Client: A histidine on one helix of my target, a DUF86 domain-containing protein from Chloroflexota, sits where both chains of my antibody Fv can reach it.

The target sequence is: MRNDEVLLLDVLIAARRILEFVGKLDFAAFEHDEKTKSAVIREIQVIGEASRLLSSQAKENHSAVDWAAMAGMRNRVIHEYFNIDVDIVWDVIQNDIPALAAHLSTLLPASDEE

The starting Fv is: VH: QVQLQESGPGLVKPSETLSLTCTVSGFSISDHAWHWVRQAPGKGLEWLGVIVGSIMISYNTPFTSRLTISVDTSKNQFSLKLSSVTAADTAVYYCARQENNALAHWGQGTLVTVSS VL: EIVLTQSPDFQSVTPKEKVTITCRASQSLSKYLHWYQQKPDQSPKLLINMVSKSASGIPSRFSGSGSGTDFTLTINSLEAEDAATYYCQQGLSDRFTFGQGTKLEIK

Here is the predicted structure of the unmutated complex.
Amino acid sequence: MRNDEVLLLDVLIAARRILEFVGKLDFAAFEHDEKTKSAVIREIQVIGEASRLLSSQAKENHSAVDWAAMAGMRNRVIHEYFNIDVDIVWDVIQNDIPALAAHLSTLLPASDEE
Amino acid sequence: QVQLQESGPGLVKPSETLSLTCTVSGFSISDHAWHWVRQAPGKGLEWLGVIVGSIMISYNTPFTSRLTISVDTSKNQFSLKLSSVTAADTAVYYCARQENNALAHWGQGTLVTVSS
Amino acid sequence: EIVLTQSPDFQSVTPKEKVTITCRASQSLSKYLHWYQQKPDQSPKLLINMVSKSASGIPSRFSGSGSGTDFTLTINSLEAEDAATYYCQQGLSDRFTFGQGTKLEIK
């Protein structure tokens, strides 16, 4: 059994990595950056798997997050024939990922050494 | 230093909508979690809801059909609307900012009376 | 919903006494339990964050302890200004809940 706190941290770290990878790229630059797109998709898959593994209680404790949408996010961004929908990925990066990171940052404590 | 100030009408008629605004100074509203809490006269604290990053919202379950929390980033304000009010909604309403899973910064509170 | 039950509901206390207030949760909170003080006609004030961390400017006579489902706020040498209502609050869920409150009055 995975610890829900570890899974939530995995989601937060993956969300932060996406924001770091994209950095200050605009859409035009992102659209043509195959390495960054692949890295972002990898982290989206991490978020999706962690979201699927969270207990019902953890999902209830973080009710502002649509965990079903997070678990299905890979399918939203990858179409049939394994094509990446760059417009949907960009929307996820600009809206869902920053909000997810903000939510988890406000509810998960920093390090215990605080 | 963060300061929060509730504003809105102090008297609301039954069946109407209670509408309050919290004006925030010292911090950008889009970067934090912002809460509404109320306290009926002589009663305990009742959490109503939170908005995070302007778009992630959680409401206390009994209020999900009547309560709306929203943000106006241009005015650095967040707002509460509670529809179909009754006398049971008479309370002091507080806005607050979250820090470390707790409400470290509170407004002064504003009494809203629901009366004919 | 995570229910917090405080004990006692009310206590009449003498200055310089040690006062203990308890908070019991309907489920384990880990360390996401906080304490507030509310004086008459004032906003609540955060006293203790994350079970045992004192908030800024809080006198050292206030301390918190506990784990799991059982938590305690202690006032080691009560002062008259400590007459107030005290609340616990859980932040494990993004739907916060408060205990029902413990009112302390001075004898």

Consultant: That is target His103, numbering sequentially along each chain shown. However plausible they seem, the structures and binding effects here are all computed, not measured.

Client: I need a binder at least as good as the parent sequence, meaning the best so far. Does light D94K qualify?

Consultant: No, its predicted binding falls far short. Light Asp94, in CDR-L3, hydrogen-bonds to target Asn61, Ser63 and Ala64 and rests against His103. The lysine variant has no reliable placement, perhaps because a long, positive side chain cannot replace a compact hydrogen-bond acceptor.

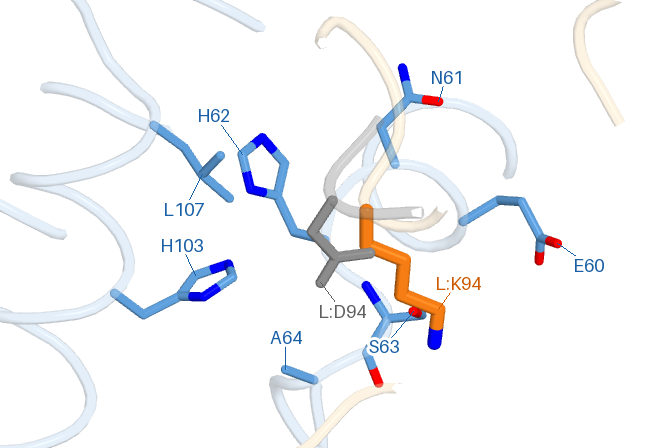
Light D94K is overlaid on the parent pose, with the old side chain gray, the new one orange and target residues, including Asn61, Ser63 and Ala64, blue. In every panel, a dashed line is a polar contact in that particular model; the discussion ignores those that don't recur across predictions.

Client: Explain what heavy I55V with light Y32V does to binding.

Consultant: The pair enhances predicted binding and becomes the parent sequence. Heavy Ile55 in CDR-H2 lies against target Ala99, which valine only grazes, and light position 32 loses its contact with target Pro109. Elsewhere, some CDR-H2 packing goes, while light Gln27 and Ser30 gain hydrogen bonds to target Asn61 and Glu5, respectively. The Fv may be settling differently, but neither change can take sole credit.

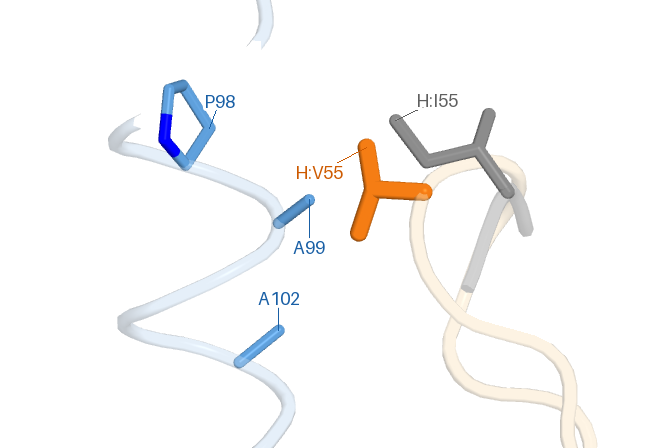
Heavy I55V is shown near target Pro98, Ala99 and Ala102, with the old binder laid onto the new pose.

Client: Is binding worse or better with heavy V52W/Q98V?

Consultant: Better, by prediction, and both changes carry forward. Heavy Val52 only brushes the target, whereas tryptophan packs against target Ala64, Ala102, His103 and Leu107 and hydrogen-bonds to Thr106. Heavy Q98V, in CDR-H3, gives up a hydrogen bond to the target Thr106 backbone. The broad indole spanning loop and helix plausibly helps, though the changes arrive together.

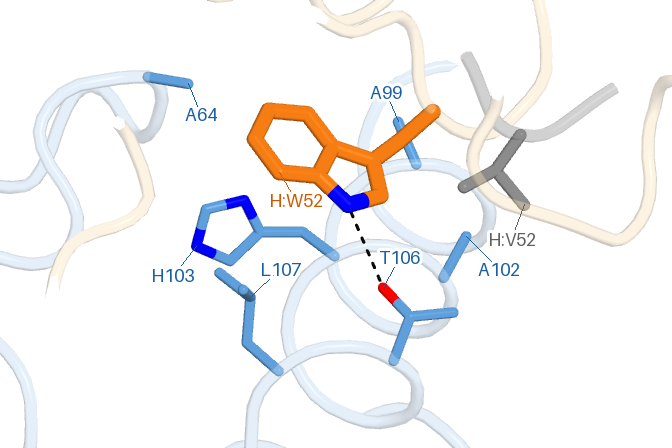
Heavy V52W is shown with target Ala64, Ala102, His103, Thr106 and Leu107.

Client: Hypothetically, would heavy S58H with light R95S make binding worse or better?

Consultant: Far worse, as modelled. Heavy Ser58 and light Arg95 both skim the target loop at Ser63, and the variant finds no dependable pose. Crowding by histidine or the loss of arginine's charge could be responsible.

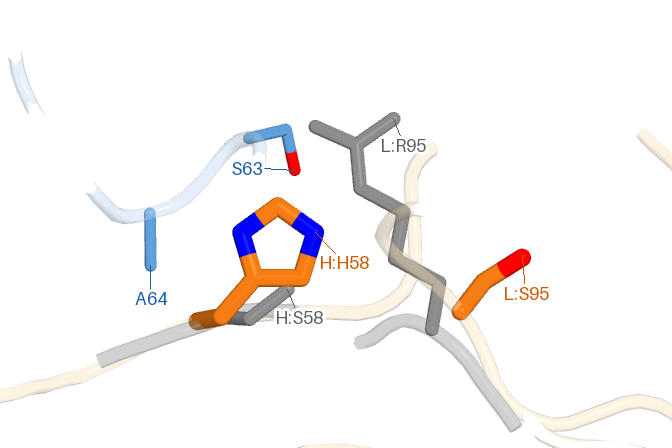
Heavy S58H and light R95S are overlaid on the parent pose beside target Ser63 and Ala64.

Client: Does light M50F/D94T at least match the parent sequence?

Consultant: No, it is predicted to bind far more weakly. In the parent, light Met50 of CDR-L2 leans on target Pro109, while light Asp94 holds the Ser63 loop. The variant cannot be placed with confidence. Losing the carboxylate is a reasonable suspect, but phenylalanine may contribute.

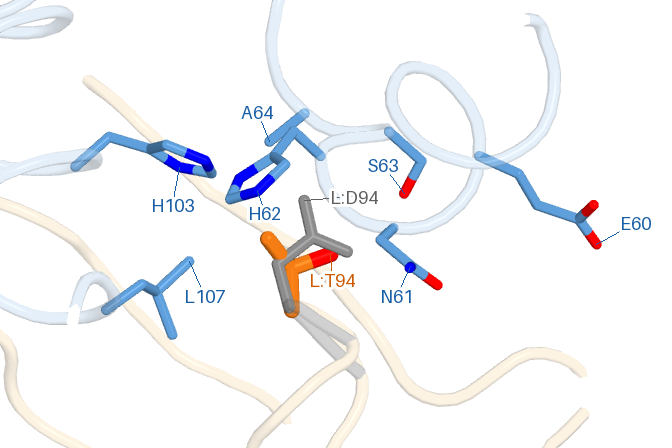
Light D94T is overlaid on the parent pose near target Asn61, His62, Ser63 and Ala64.

Client: What does light D94N/R95S do to binding?

Consultant: It severely impairs computed binding. Neighbouring CDR-L3 residues facing target Ser63 both lose their charge, and no trustworthy pose emerges. This pair alone cannot tell us which loss matters more.

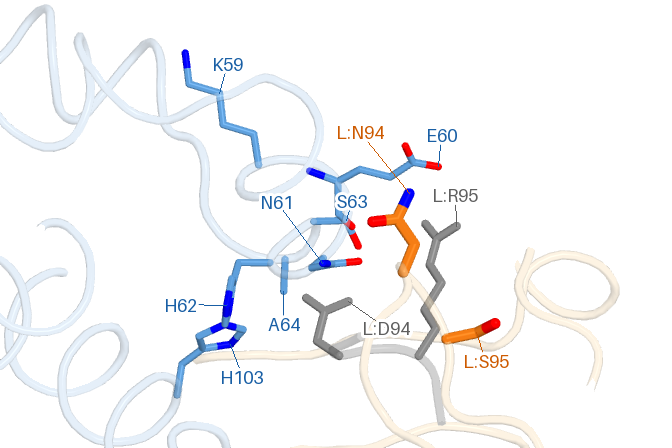
Light D94N/R95S is overlaid on the parent pose near target Glu60, Asn61, Ser63 and Ala64.

Client: Is heavy M56F worse or better for binding?

Consultant: Worse, in the prediction. Heavy Met56 in CDR-H2 nestles among target Ala64, Val65, Ala99 and His103. Phenylalanine reaches target Leu100 but loses His103, while heavy Val55 gains packing against target Ala99. A flexible side chain seems to fit between loop and helix better than a rigid ring.

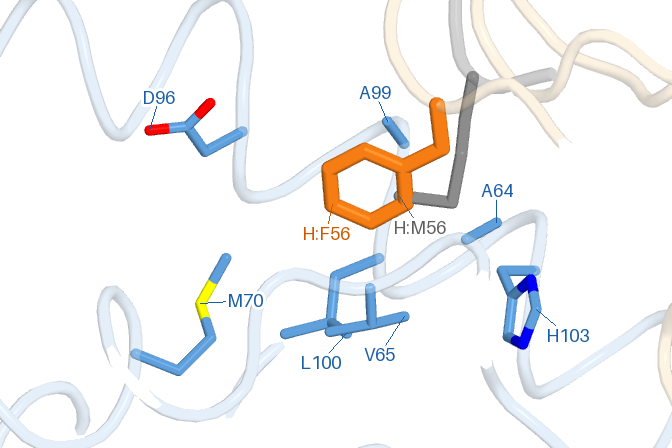
Heavy M56F is shown among target Ala64, Val65, Ala99, Leu100 and His103.

Client: Suppose the change is light S93Y. Would that hurt or help?

Consultant: It is expected to hurt binding greatly. Light Ser93 makes only glancing contact with target Glu60 and Asn61, yet tyrosine leaves the complex without a credible arrangement. There may be too little room for a ring beside light Asp94.

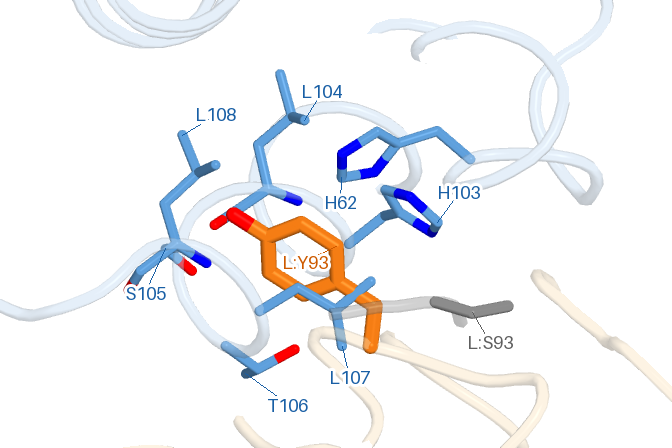
Light S93Y is overlaid on the parent pose with target His62, His103, Thr106 and Leu107.

Client: Does light S93H clear the bar set by the parent sequence?

Consultant: No, predicted binding falls well below it. Histidine replaces the small serine near target Asn61, and the pose is again uncertain. Even a smaller, more polar ring appears too bulky.

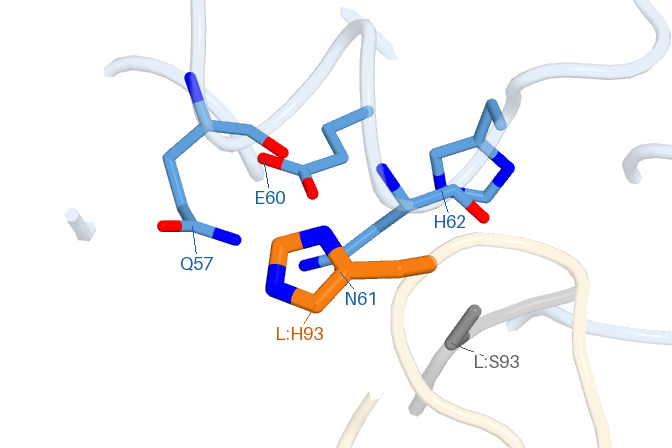
Light S93H is overlaid on the parent pose near target Gln57, Glu60, Asn61 and His62.

Client: Explain the effect of heavy W52Q with light R95N.

Consultant: It sharply impairs modelled binding. The variant loses the indole lying against target His103 and Leu107, along with the arginine near target Ser63, and cannot be positioned reliably. Glutamine probably cannot cover the same surface as tryptophan, though the two effects are not separated.

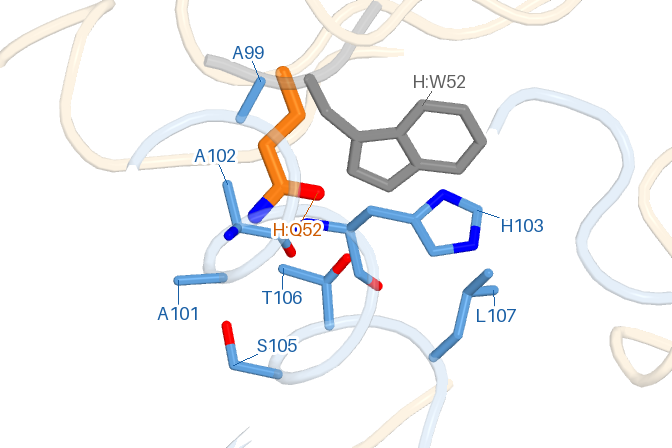
Heavy W52Q is overlaid on the parent pose beside target Ala102, His103, Thr106 and Leu107.

Client: Is binding worse or better with heavy N101Y and light G91S?

Consultant: Neither; it is predicted to be about the same, so the parent sequence stays. Heavy Asn101 in CDR-H3 hydrogen-bonds to the target Leu107 backbone. Tyrosine bonds to the target Leu108 backbone instead and lies along Thr106 through Pro109, while heavy Asn100 loses its bond to target Ala110. Light position 91 grazes target Leu107 either way. The gains and losses may simply cancel.

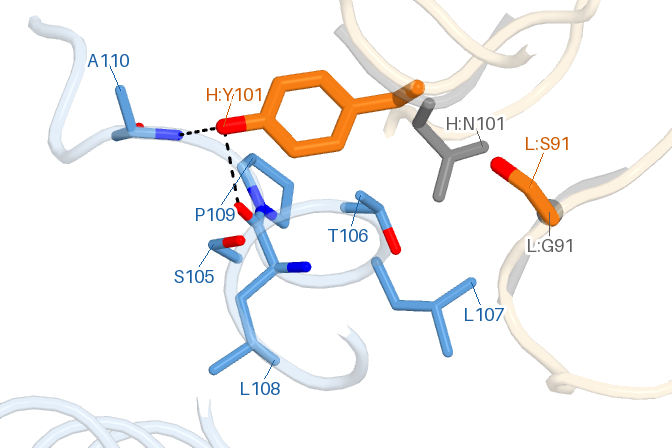
Heavy N101Y and light G91S are shown along target Ser105 through Ala110.

Client: Would heavy A102P make this a worse binder or a better one?

Consultant: A better one, by prediction, and it becomes the parent sequence. Neither alanine nor proline at this CDR-H3 position makes lasting contact with the target. Heavy Asn100 even loses its bond to target Ala110, and light Asp94 its packing against target Ser63, so contacts do not explain the gain. Proline might stiffen the loop in a useful shape.

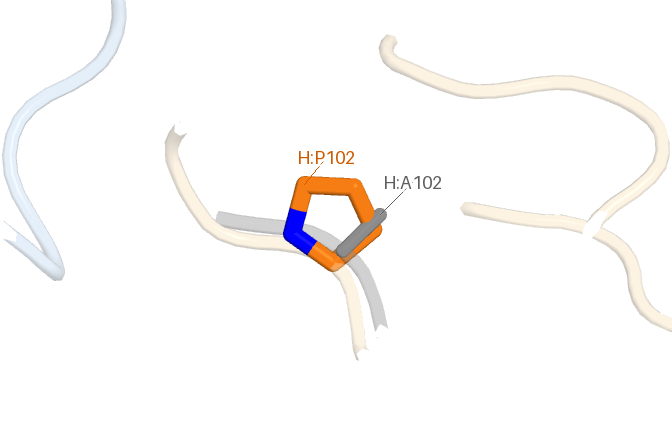
Heavy A102P is shown with no target residue close enough to draw.

Client: Is light S93K/D94N at least as good as that new parent sequence?

Consultant: No, its computed binding is far poorer, with no convincing pose. A long lysine replaces the serine near target Asn61, and the carboxylate facing target Ser63 and Ala64 becomes an amide. Either could disrupt the fit of CDR-L3.

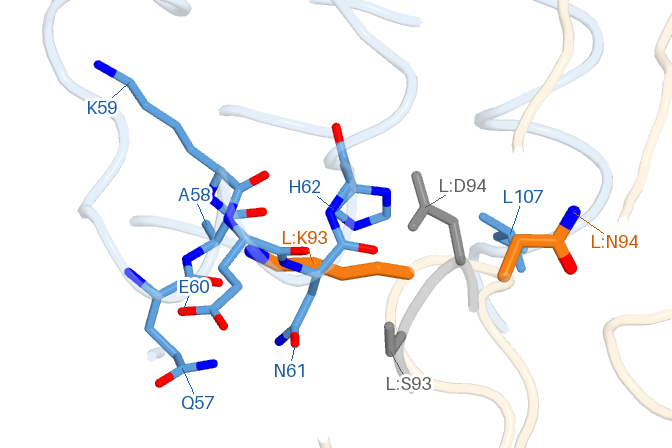
Light S93K/D94N is overlaid on the parent pose near target Glu60, Asn61, His62 and Leu107.

Client: Tell me what heavy D31E/W52V does.

Consultant: It impairs predicted binding. Heavy Asp31 in CDR-H1 just reaches target Pro98 and Ala102, and glutamate makes no persistent contact. Heavy Val52 keeps target Ala102 but gives up tryptophan's packing against Ala64, His103 and Leu107 and its bond to Thr106. That supports a role for the indole without isolating it.

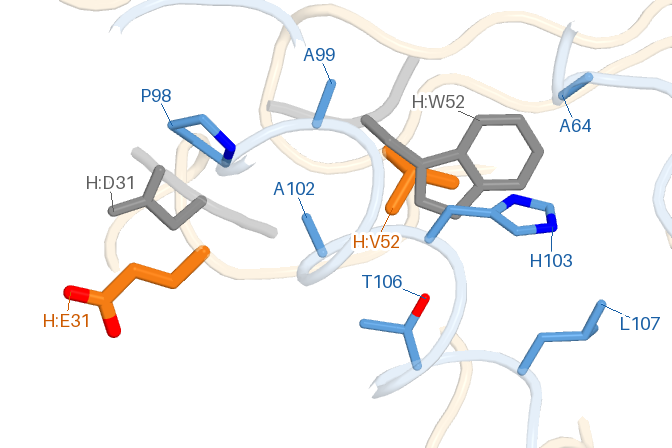
Heavy D31E/W52V is shown with target Pro98, Ala102, His103, Thr106 and Leu107.

Client: Is binding worse or better with heavy N100L and light S93R?

Consultant: Much worse, as computed. Heavy Asn100 only brushes target Thr106, as light Ser93 does target Asn61, yet the variant has no reliable placement. This fits the apparent intolerance of bulk at light position 93, although leucine may share the blame.

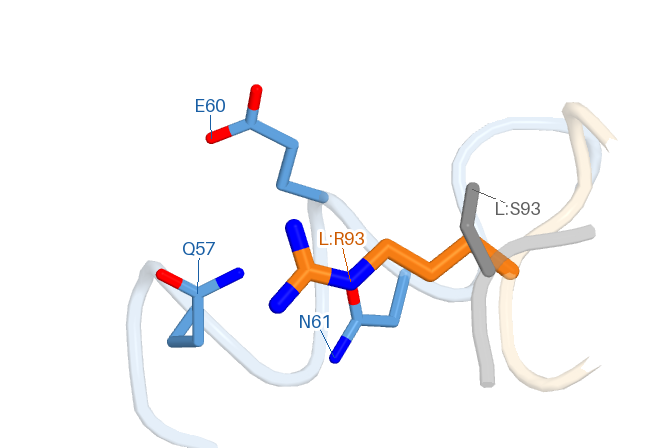
Light S93R is overlaid on the parent pose beside target Gln57, Glu60 and Asn61.

Client: Hypothetically, would heavy M56W with light F96W weaken binding or strengthen it?

Consultant: It is predicted to weaken it greatly. Heavy Trp56 reaches target Thr106 but abandons Val65 and Ala99. Light Phe96 rests on target Leu107, and tryptophan there also extends to Thr106. Meanwhile, heavy Trp52 and Asn101 lose their hydrogen bonds to that threonine, suggesting that the added bulk displaces useful polar contacts.

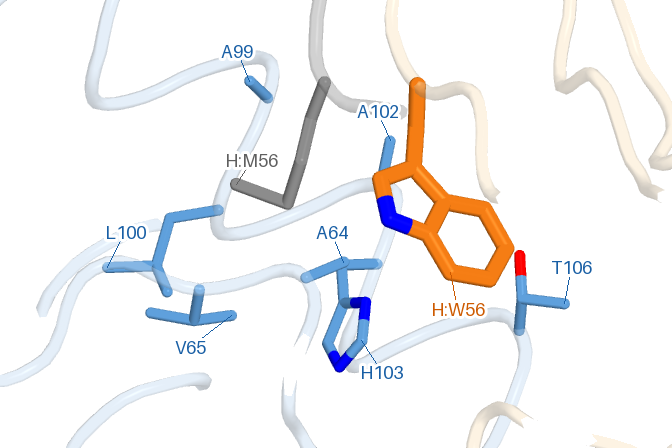
Heavy M56W is shown among target Ala64, Val65, Ala99, His103 and Thr106.

Client: Does light D94N alone measure up to the parent sequence?

Consultant: No, it falls far short in predicted binding and yields no dependable pose. Asparagine is nearly aspartate's size, but it is neutral and swaps an acceptor oxygen for a donor group. The hydrogen bonds to target Ser63 and Ala64 therefore seem to need the carboxylate itself.

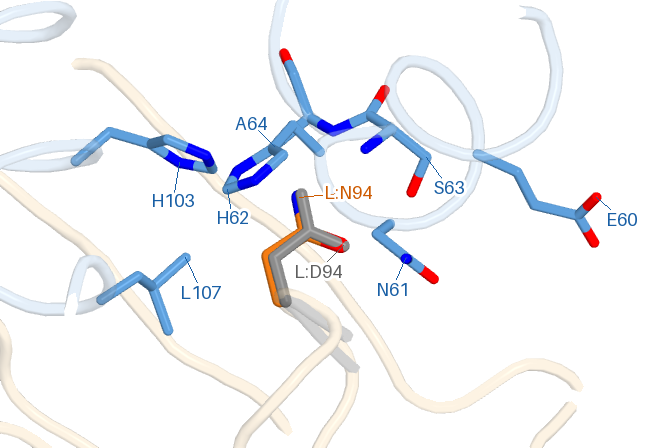
Light D94N is overlaid on the parent pose near target Asn61, Ser63, Ala64 and His103.

Client: Explain how light R95K affects binding.

Consultant: It leaves predicted binding about unchanged, and the parent sequence stays. Light Arg95 hydrogen-bonds to target Ser63. Lysine only skims that serine, while light Asp94 regains packing against it. The arginine's bond appears dispensable, at least when the positive charge remains.

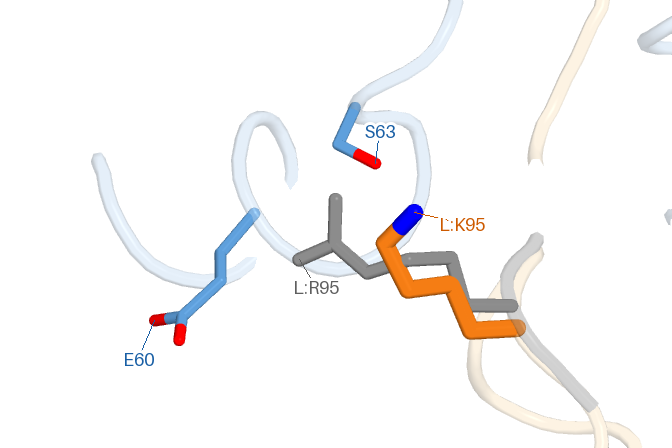
Light R95K is shown beside target Glu60 and Ser63.

Client: Which design ranks highest overall?

Consultant: The one with heavy V52W/I55V/Q98V/A102P and light Y32V. It is predicted to bind far better than the start, and its interface is modelled with confidence.

Its sequence is: VH: QVQLQESGPGLVKPSETLSLTCTVSGFSISDHAWHWVRQAPGKGLEWLGVIWGSVMISYNTPFTSRLTISVDTSKNQFSLKLSSVTAADTAVYYCARVENNPLAHWGQGTLVTVSS VL: EIVLTQSPDFQSVTPKEKVTITCRASQSLSKVLHWYQQKPDQSPKLLINMVSKSASGIPSRFSGSGSGTDFTLTINSLEAEDAATYYCQQGLSDRFTFGQGTKLEIK

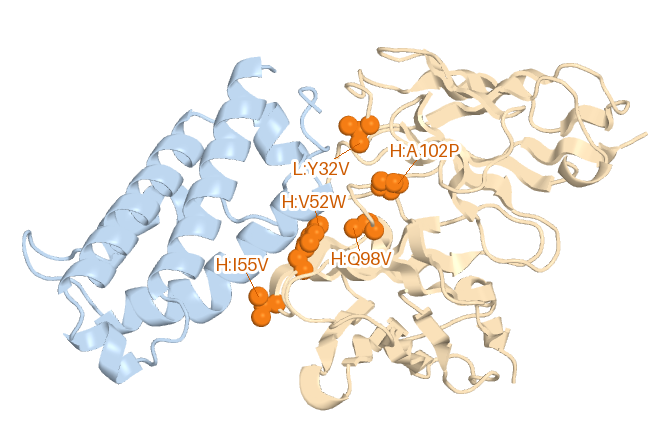
The whole final complex is shown with the target pale blue, the binder pale orange and side chains that differ from the start as orange spheres.

Client: So what does this target want from a binder?

Consultant: The predictions favor aspartate at light 94, bonding to the target from Asn61 through Ala64, with a small serine beside it at light 93. Arginine or lysine serves at light 95. Between that target loop and the His103 helix, they favor a broad tryptophan at heavy 52 and a flexible methionine at heavy 56. Heavy Ala33, Val98 and Asn101 and light Phe96 cover target Thr106 and Leu107, and light Met50 meets target Pro109. Proline is preferred at heavy 102, apparently for an indirect reason.

They argue against replacing light Asp94, even with asparagine, and against bulky residues at light 93 or aromatic rings at heavy 56. Shrinking heavy Trp52 also looks unfavorable, though that evidence comes only from paired changes.